Researcher: A single tryptophan stands out at this site. It sits in a loop, and phenylalanine-rich strands make up much of the rest. The target is a chitin-binding type-2 domain-containing protein from Ixodidae, the hard ticks, and the binder is a nanobody.

Target: MLLYATLIFVGLLGLEPAQGVGNCPRRWGMYADEANCGKFYNCVDGKSFPFDCPEGLAYNERRGVCDWPDLVERCDAEAYLGFQCPEPTAYELQDFVNPPYAHPRDCAKHFVCVSTYYGKRLPRLLSCDEGTVFNPSTRTCDEPVNVPGCENYYGAQENPFNKGQTLRRQGR

Starting nanobody: QVQLVETGGGLVQPGGSLRLSCTASGFISNINYGTWYRQAPGKQRELVAVILVRSGLSNYTDSVRGRFTISRDNTKNMVYLQMNSLKPEDTAVYYCNVDTNDSWGQGTQVTVSS

The predicted pose of the binder on its target:
Amino acid sequence: MLLYATLIFVGLLGLEPAQGVGNCPRRWGMYADEANCGKFYNCVDGKSFPFDCPEGLAYNERRGVCDWPDLVERCDAEAYLGFQCPEPTAYELQDFVNPPYAHPRDCAKHFVCVSTYYGKRLPRLLSCDEGTVFNPSTRTCDEPVNVPGCENYYGAQENPFNKGQTLRRQGR
Amino acid sequence: QVQLVETGGGLVQPGGSLRLSCTASGFISNINYGTWYRQAPGKQRELVAVILVRSGLSNYTDSVRGRFTISRDNTKNMVYLQMNSLKPEDTAVYYCNVDTNDSWGQGTQVTVSS
């Protein structure tokens, strides 16, 4: 029993990576990260260079681009984006075929829900154009003055050194 | 086959800056990424930086992160390396390359010395 248990422990130690996550499966190529849909690696002569997709996008290894998470095999779009698409109410469907939803933490961001072939709705993260924020009452991007709680999203005086270019006031 | 020509090397004092240029010619269609390497005397050639041509995303080895910036101009088939805050350990011959291409240019000498 002790000798068999010792062999099992040796085998388990041999399975742990000495080089860690992100090692190149081949010397050359572009590979998605197994744990984070938004990360990928460029392998150049066996050396791994990590990259991040733009916020809200995931690496599509088959297409070699950053893409919508719902189009990326093995990416759980709801878990990745931290948003689950609600069923639209009958009231919402009077005005919208596909109602957008406010981002809970960023005034300038919202979710659009897209239907899969099997009927589930999955989120995509979008940003309003610079200078605007999402208005949850109209479900459109609008001037900050029209959106309670977001009036100062762009407007508070930043450090005087960067006047006219907003430094991080809130997440982007 | 891709031909590579590196320029912009020179002698500079510690803390100084240089900008290297890499011109690619020949069969240059469908290039996916550009790279910079360097080789110091008595050492193996090492990767320094990579840039993804379509997206413009870049990454670096830790020894140069925050000091070097790789960039590209797709209309001219050029890759650049802006080197700031140069140190004596950055002294090397610098080479560029693309994708899996195994042909090398002559490189450009960078010497950081007071």

Residues are numbered sequentially along each chain. Where does the nanobody sit?

Modeller: Its T100, in CDR3, rests against that tryptophan, the target's W28. From CDR1, Y33 and T35 meet the target's V44, and Y33 also meets N42. Framework L47 covers V44, K47 and F49. In CDR2, V50 lies against F49 and F51, L52 reaches M30, F40, N42 and F51, and L57 touches F51. N59 contacts F49 and F51, and its side chain hydrogen-bonds to the backbone of P50. R54 hydrogen-bonds to the backbone of G64. Structures and binding changes alike are a model's predictions, not observations.

Researcher: Take Y33 in CDR1, the aromatic side chain over the target's N42 and V44. What does Y33R do?

Modeller: This design is predicted to bind worse than the start, so Y33 stays. The model gives no trustworthy placement for R33, so its new contacts can't be read. A likely reason is that a charged, flexible chain replaces a flat aromatic ring where the target offers a greasy valine.

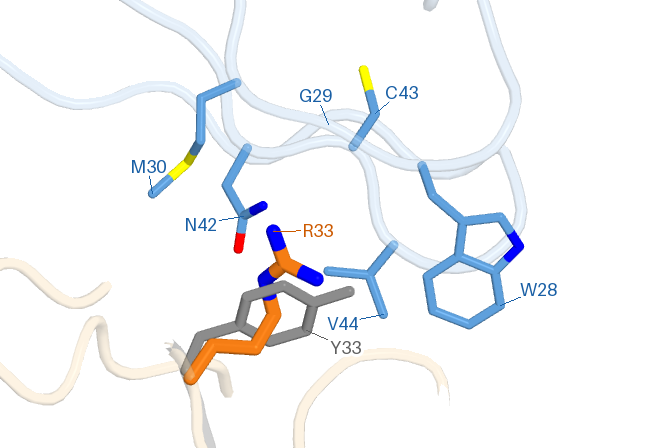
Y33R in close-up, old side chain gray, new one orange and target residues including W28, N42 and V44 blue, with the variant laid onto the earlier design's pose. The close-ups each come from a single predicted structure, whose polar contacts are dashed; the text counts only contacts that most of the models share.

Researcher: N59 in CDR2 combines contact with the target's F49 and F51 and a hydrogen bond to the backbone of P50. How does N59D fare?

Modeller: Predicted affinity falls, and N59 is kept. Aspartate is close to asparagine in size, but the modelled pose is too uncertain to show what it touches. The change swaps a neutral amide for a negative charge, which probably suits neither the hydrogen bond nor the phenylalanines as well.

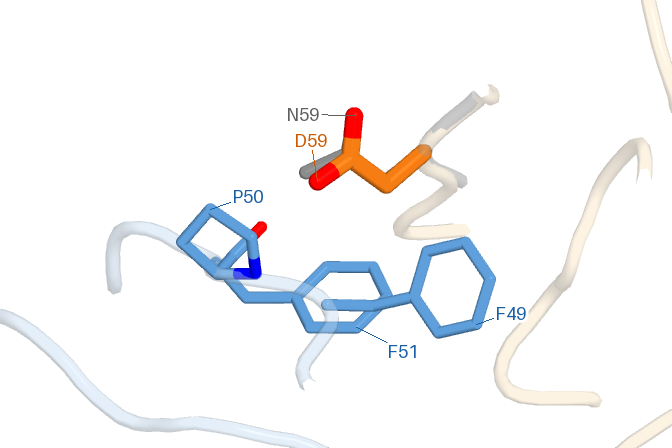
Close-up of N59D beside the target's F49, P50 and F51, with the variant laid onto the earlier design's pose.

Researcher: Next door, S58 only grazes the target's F51. What about S58D?

Modeller: Predicted affinity is essentially unchanged, so the starting design remains the running best. D58 has no reliably modelled position. Since the serine has so little contact to lose, a small side chain of either kind may be tolerated here.

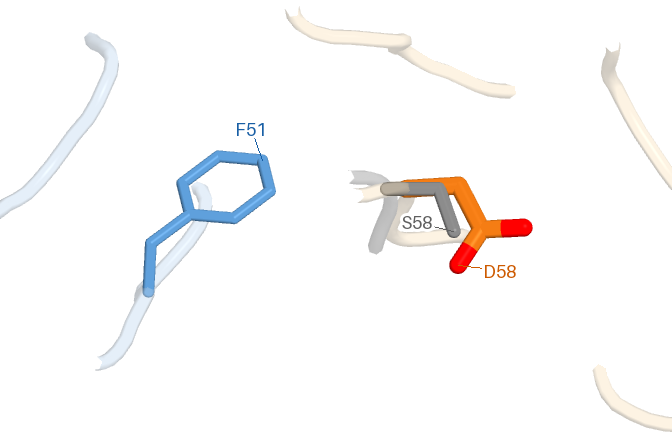
Close-up of S58D near the target's F51.

Researcher: L57, also in CDR2, lies against the target's F51. What does L57M do?

Modeller: It is a better predicted binder and becomes the running best. M57 keeps the contact with F51 and adds one with the target's F40. Methionine is longer and more flexible than leucine but still nonpolar, which plausibly lets it serve both rings.

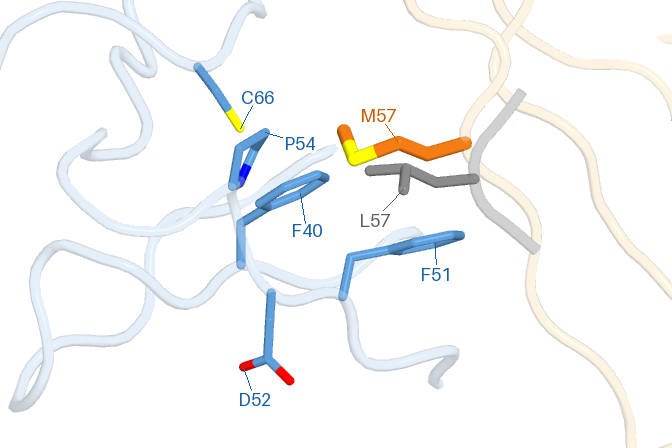
Close-up of L57M with target residues including F40 and F51.

Researcher: With M57 in place, back to Y33. In this running best it touches the target's W28 as well as N42 and V44. What happens with Y33F, which only removes the hydroxyl?

Modeller: This change is expected to help, and F33 is carried forward. The contacts are the same three residues before and after, so the gain doesn't come from a new neighbor. One inference is that the ring does the useful work, and the polar hydroxyl costs something in a largely nonpolar setting. That also fits the poorer prediction for arginine.

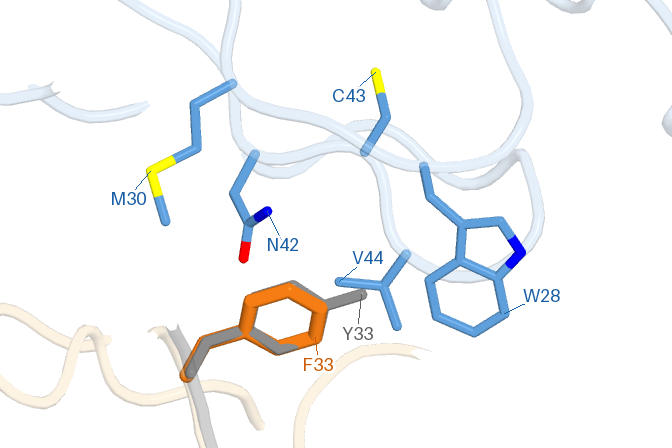
Close-up of Y33F with target residues including W28, N42 and V44.

Researcher: Now two changes together, G34A/T100A. G34 is in CDR1 with no lasting contact to the target, while T100 in CDR3 sits against W28. Does the pair matter?

Modeller: The pair is predicted to bind more tightly, and both changes join the running best. A100 still meets the target's W28, A34 still has no lasting contact, and framework T61 now touches the target's F49. Neither change is tested alone, so the credit can't be divided between them.

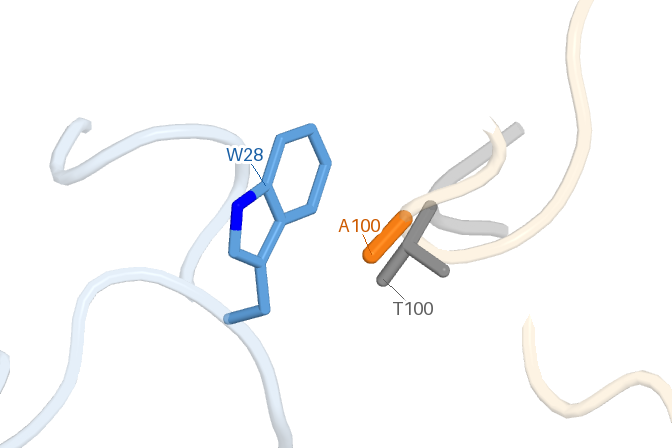
Close-up of T100A, one of the paired changes, at the target's W28.

Researcher: Beside A100 is D99, a charged CDR3 residue that only brushes W28. What does D99V do?

Modeller: It is a much poorer predicted binder, and D99 stays. V99 brushes W28 just as lightly as the aspartate does, so the target contacts don't explain so large a loss. The clearest chemical difference is the missing negative charge, which may matter in some way the contacts don't show.

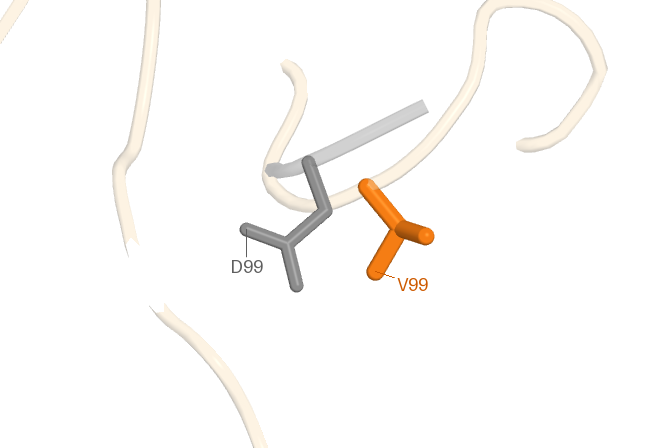
Close-up of D99V, where no target residue is close enough to be drawn.

Researcher: A100 leaves room for a larger side chain against W28. How about A100V?

Modeller: Predicted affinity falls, so alanine is retained. V100 still meets the target's W28, and T35 in CDR1 even regains contact with V44. The extra bulk may simply fit less well than alanine's single methyl group.

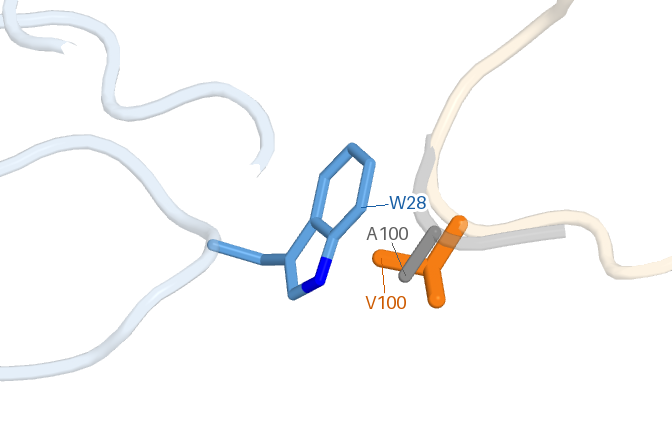
Close-up of A100V at the target's W28.

Researcher: And A100P, which trades a small, adaptable residue for a rigid ring?

Modeller: That design is predicted to bind more weakly than the running best, which still carries A100. Here the contact with the target's W28 is lost. Proline restricts the backbone as well as adding bulk, and either could disturb this part of CDR3.

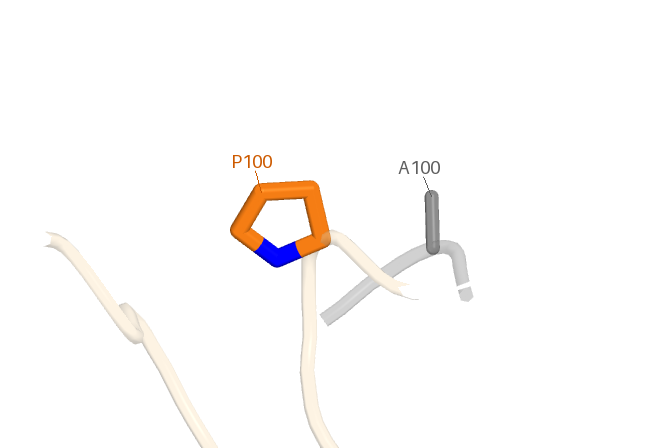
Close-up of A100P, with the old binder laid onto the new pose and no target residue close enough to be drawn.

Researcher: Consider another pair, N59L/D99W. The first swaps CDR2's hydrogen-bonding amide for a greasy chain; the second puts a large aromatic near the target's W28. What is the result?

Modeller: Predicted affinity falls sharply, and neither change is kept. Neither new side chain has a placement worth trusting. Leucine can't make the side-chain hydrogen bond that N59 makes to P50's backbone, which may contribute, but this pair alone can't say how much of the loss belongs to each change.

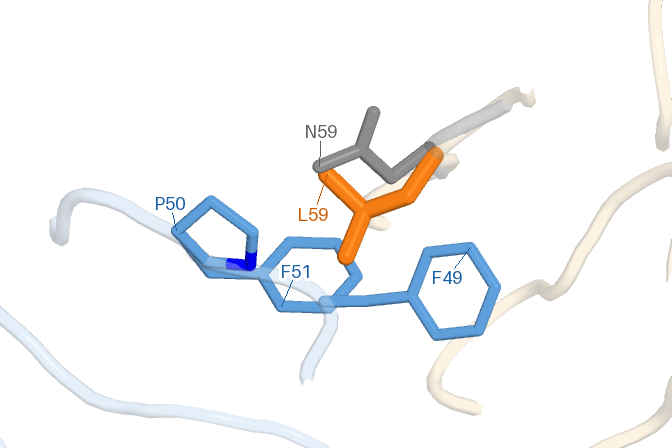
Close-up of N59L, one of the paired changes, near the target's F49, P50 and F51, with the variant laid onto the earlier design's pose.

Researcher: Then D99F separates an aromatic at 99 from any change at N59. Where does it land?

Modeller: It is a poorer predicted binder, and D99 remains. F99 still only skims the target's W28, although T35 gains contact with V44. Like valine, phenylalanine removes the negative charge, so the same tentative reading holds.

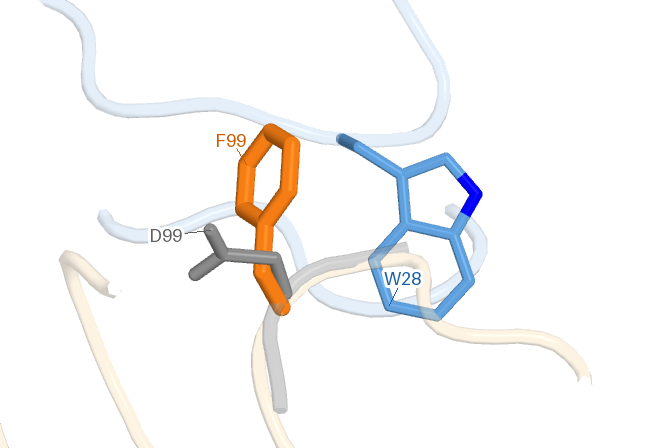
Close-up of D99F near the target's W28.

Researcher: S58 gets a second look with S58R, a long, positively charged chain near F51. What is predicted?

Modeller: Much weaker binding, so S58 is kept. R58 makes no more of the target's F51 than serine does. Because the short, negative aspartate is roughly neutral here, arginine's length or its positive charge is the likelier problem; the contacts don't tell which.

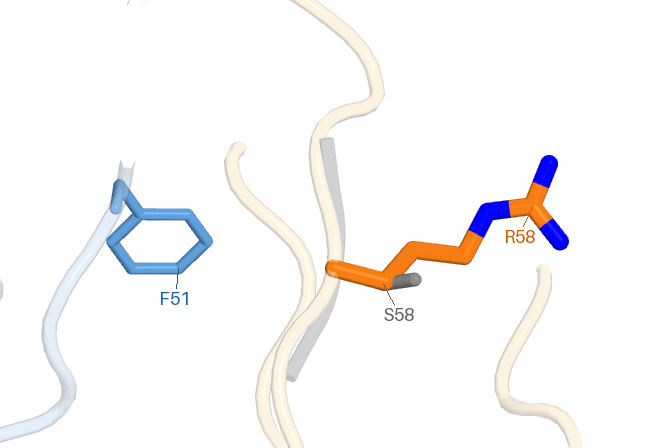
Close-up of S58R near the target's F51.

Researcher: N32 in CDR1 has no lasting contact with the target. What does N32K change?

Modeller: This design is predicted to bind better, and K32 enters the running best. The lysine itself makes no lasting target contact either. T35 now touches the target's V44, but that same contact also appears in the poorer A100V and D99F designs, so it is weak evidence. The cause of the gain stays open.

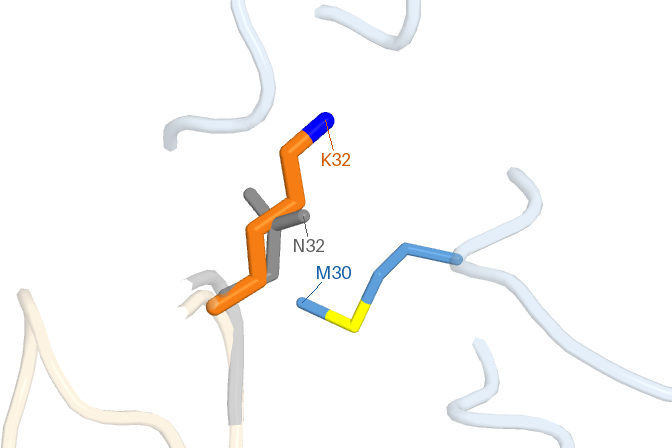
Close-up of N32K, with the target's M30 drawn.

Researcher: With K32 carried forward, what about D99Y, an aromatic that also has a polar group?

Modeller: It is expected to hurt, and aspartate stays. Y99 makes fuller contact with the target's W28 than D99 does, yet the prediction is still poorer. More contact is evidently not enough here, and loss of the negative charge remains a possible reason.

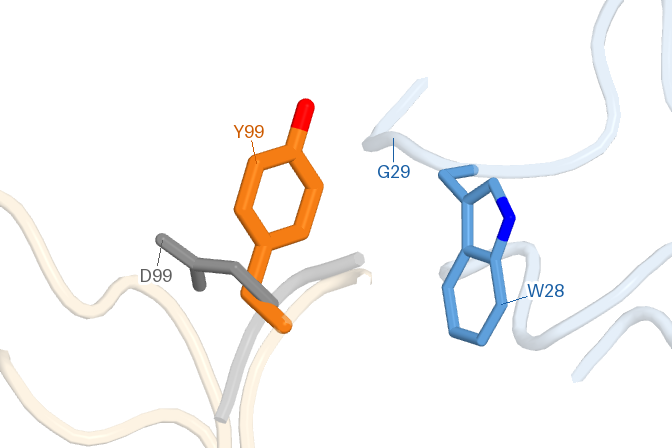
Close-up of D99Y with the target's W28 and G29.

Researcher: N59I tests a branched, nonpolar side chain at 59 on its own. How does it compare?

Modeller: It is predicted to bind far worse than the running best, so N59 is retained. I59 can't be placed with confidence. Isoleucine has no polar group to replace the side-chain hydrogen bond to the backbone of P50, and that loss is a reasonable explanation even with F49 and F51 nearby.

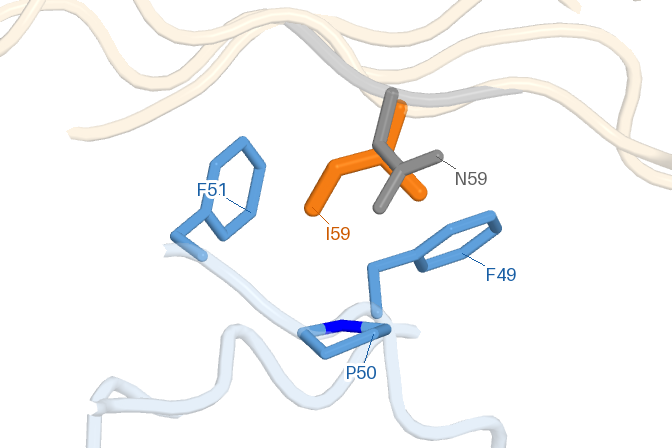
Close-up of N59I near the target's F49, P50 and F51, with the variant laid onto the earlier design's pose.

Researcher: A100W would set tryptophan against tryptophan at W28. Does that pay?

Modeller: No, predicted affinity drops heavily, and A100 holds its place. W100 does contact the target's W28, so the pairing forms without helping. The side chain is probably too large for this spot.

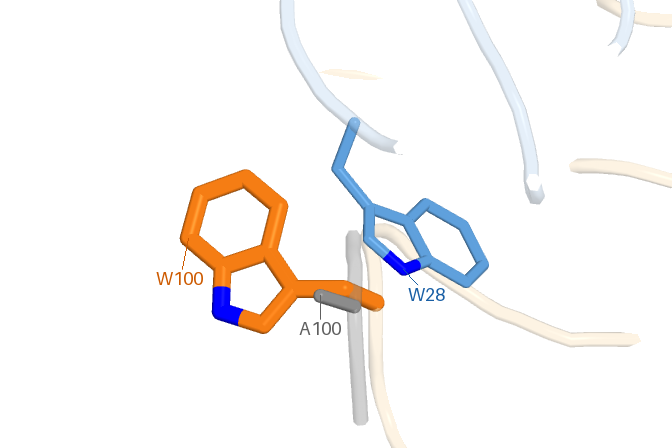
Close-up of A100W at the target's W28.

Researcher: V50 in CDR2 lies against both F49 and F51. What does V50Y do?

Modeller: It is a far poorer predicted binder, and valine stays. The model can't settle on a dependable position for Y50. Tyrosine is much bulkier than valine and adds a hydroxyl, so a poor fit between those phenylalanines and their neighbors is a fair inference.

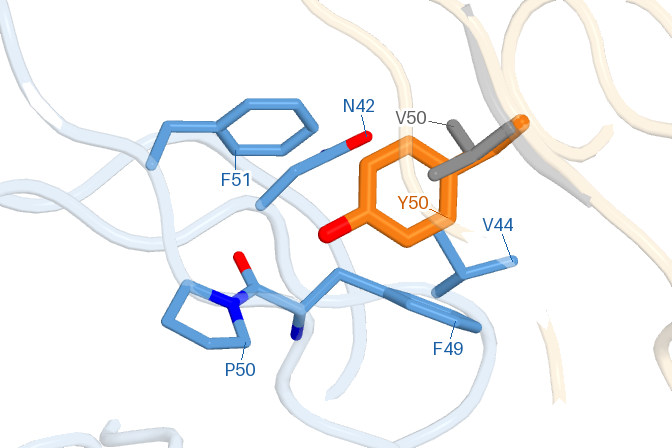
Close-up of V50Y with target residues including V44, F49 and F51, the variant laid onto the earlier design's pose.

Researcher: And A100I, a greasy chain larger than valine but without an aromatic ring?

Modeller: Predicted binding is weaker, and the running best is unchanged. I100 keeps the contact with the target's W28, so contact alone again fails to predict a gain. Added bulk is the reading that fits here too.

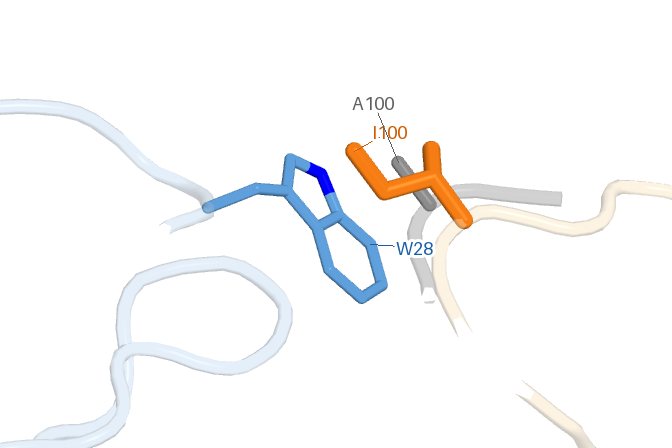
Close-up of A100I at the target's W28.

Researcher: Which design stands as the overall best?

Modeller: The one completed by N32K, which also carries L57M, Y33F and G34A/T100A. It is predicted to bind far better than the start, though its modelled interface earns only moderate confidence.

Final nanobody: QVQLVETGGGLVQPGGSLRLSCTASGFISNIKFATWYRQAPGKQRELVAVILVRSGMSNYTDSVRGRFTISRDNTKNMVYLQMNSLKPEDTAVYYCNVDANDSWGQGTQVTVSS

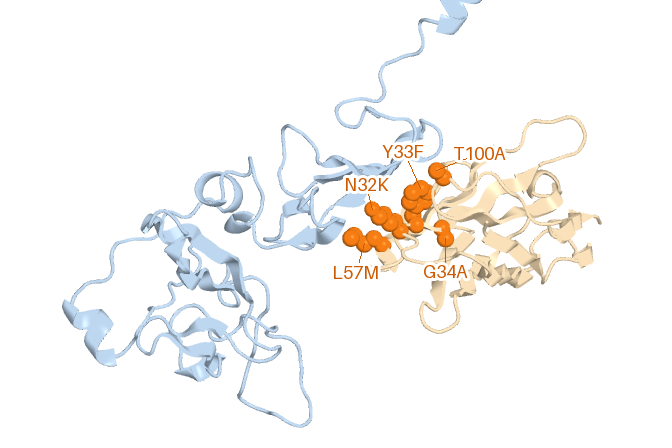
The whole final complex, target pale blue and binder pale orange, with the side chains that differ from the start as orange spheres.

Researcher: So what does this target want from a binder?

Modeller: The predictions favor a mostly nonpolar surface with a few exact polar features. At 33, an aromatic ring without a hydroxyl suits the target's W28, N42 and V44; arginine is best avoided. In CDR2, V50 should stay compact against F49 and F51, while a flexible nonpolar chain at 57 can cover F40 and F51. L52 and framework L47 add greasy contact, though neither is varied.

N59 needs its amide: aspartate, isoleucine and, within a pair, leucine all do worse. At 58, small is safer than long and positive. At 100, alanine against W28 is favored over valine, isoleucine, proline or tryptophan, although its advantage over the original threonine is seen only together with G34A. D99 is worth keeping, since every neutral replacement tried does worse, tryptophan only within a pair. Lysine at 32 is favored for reasons the contacts don't reveal. The broader lesson is to avoid filling space near W28 just to gain contact.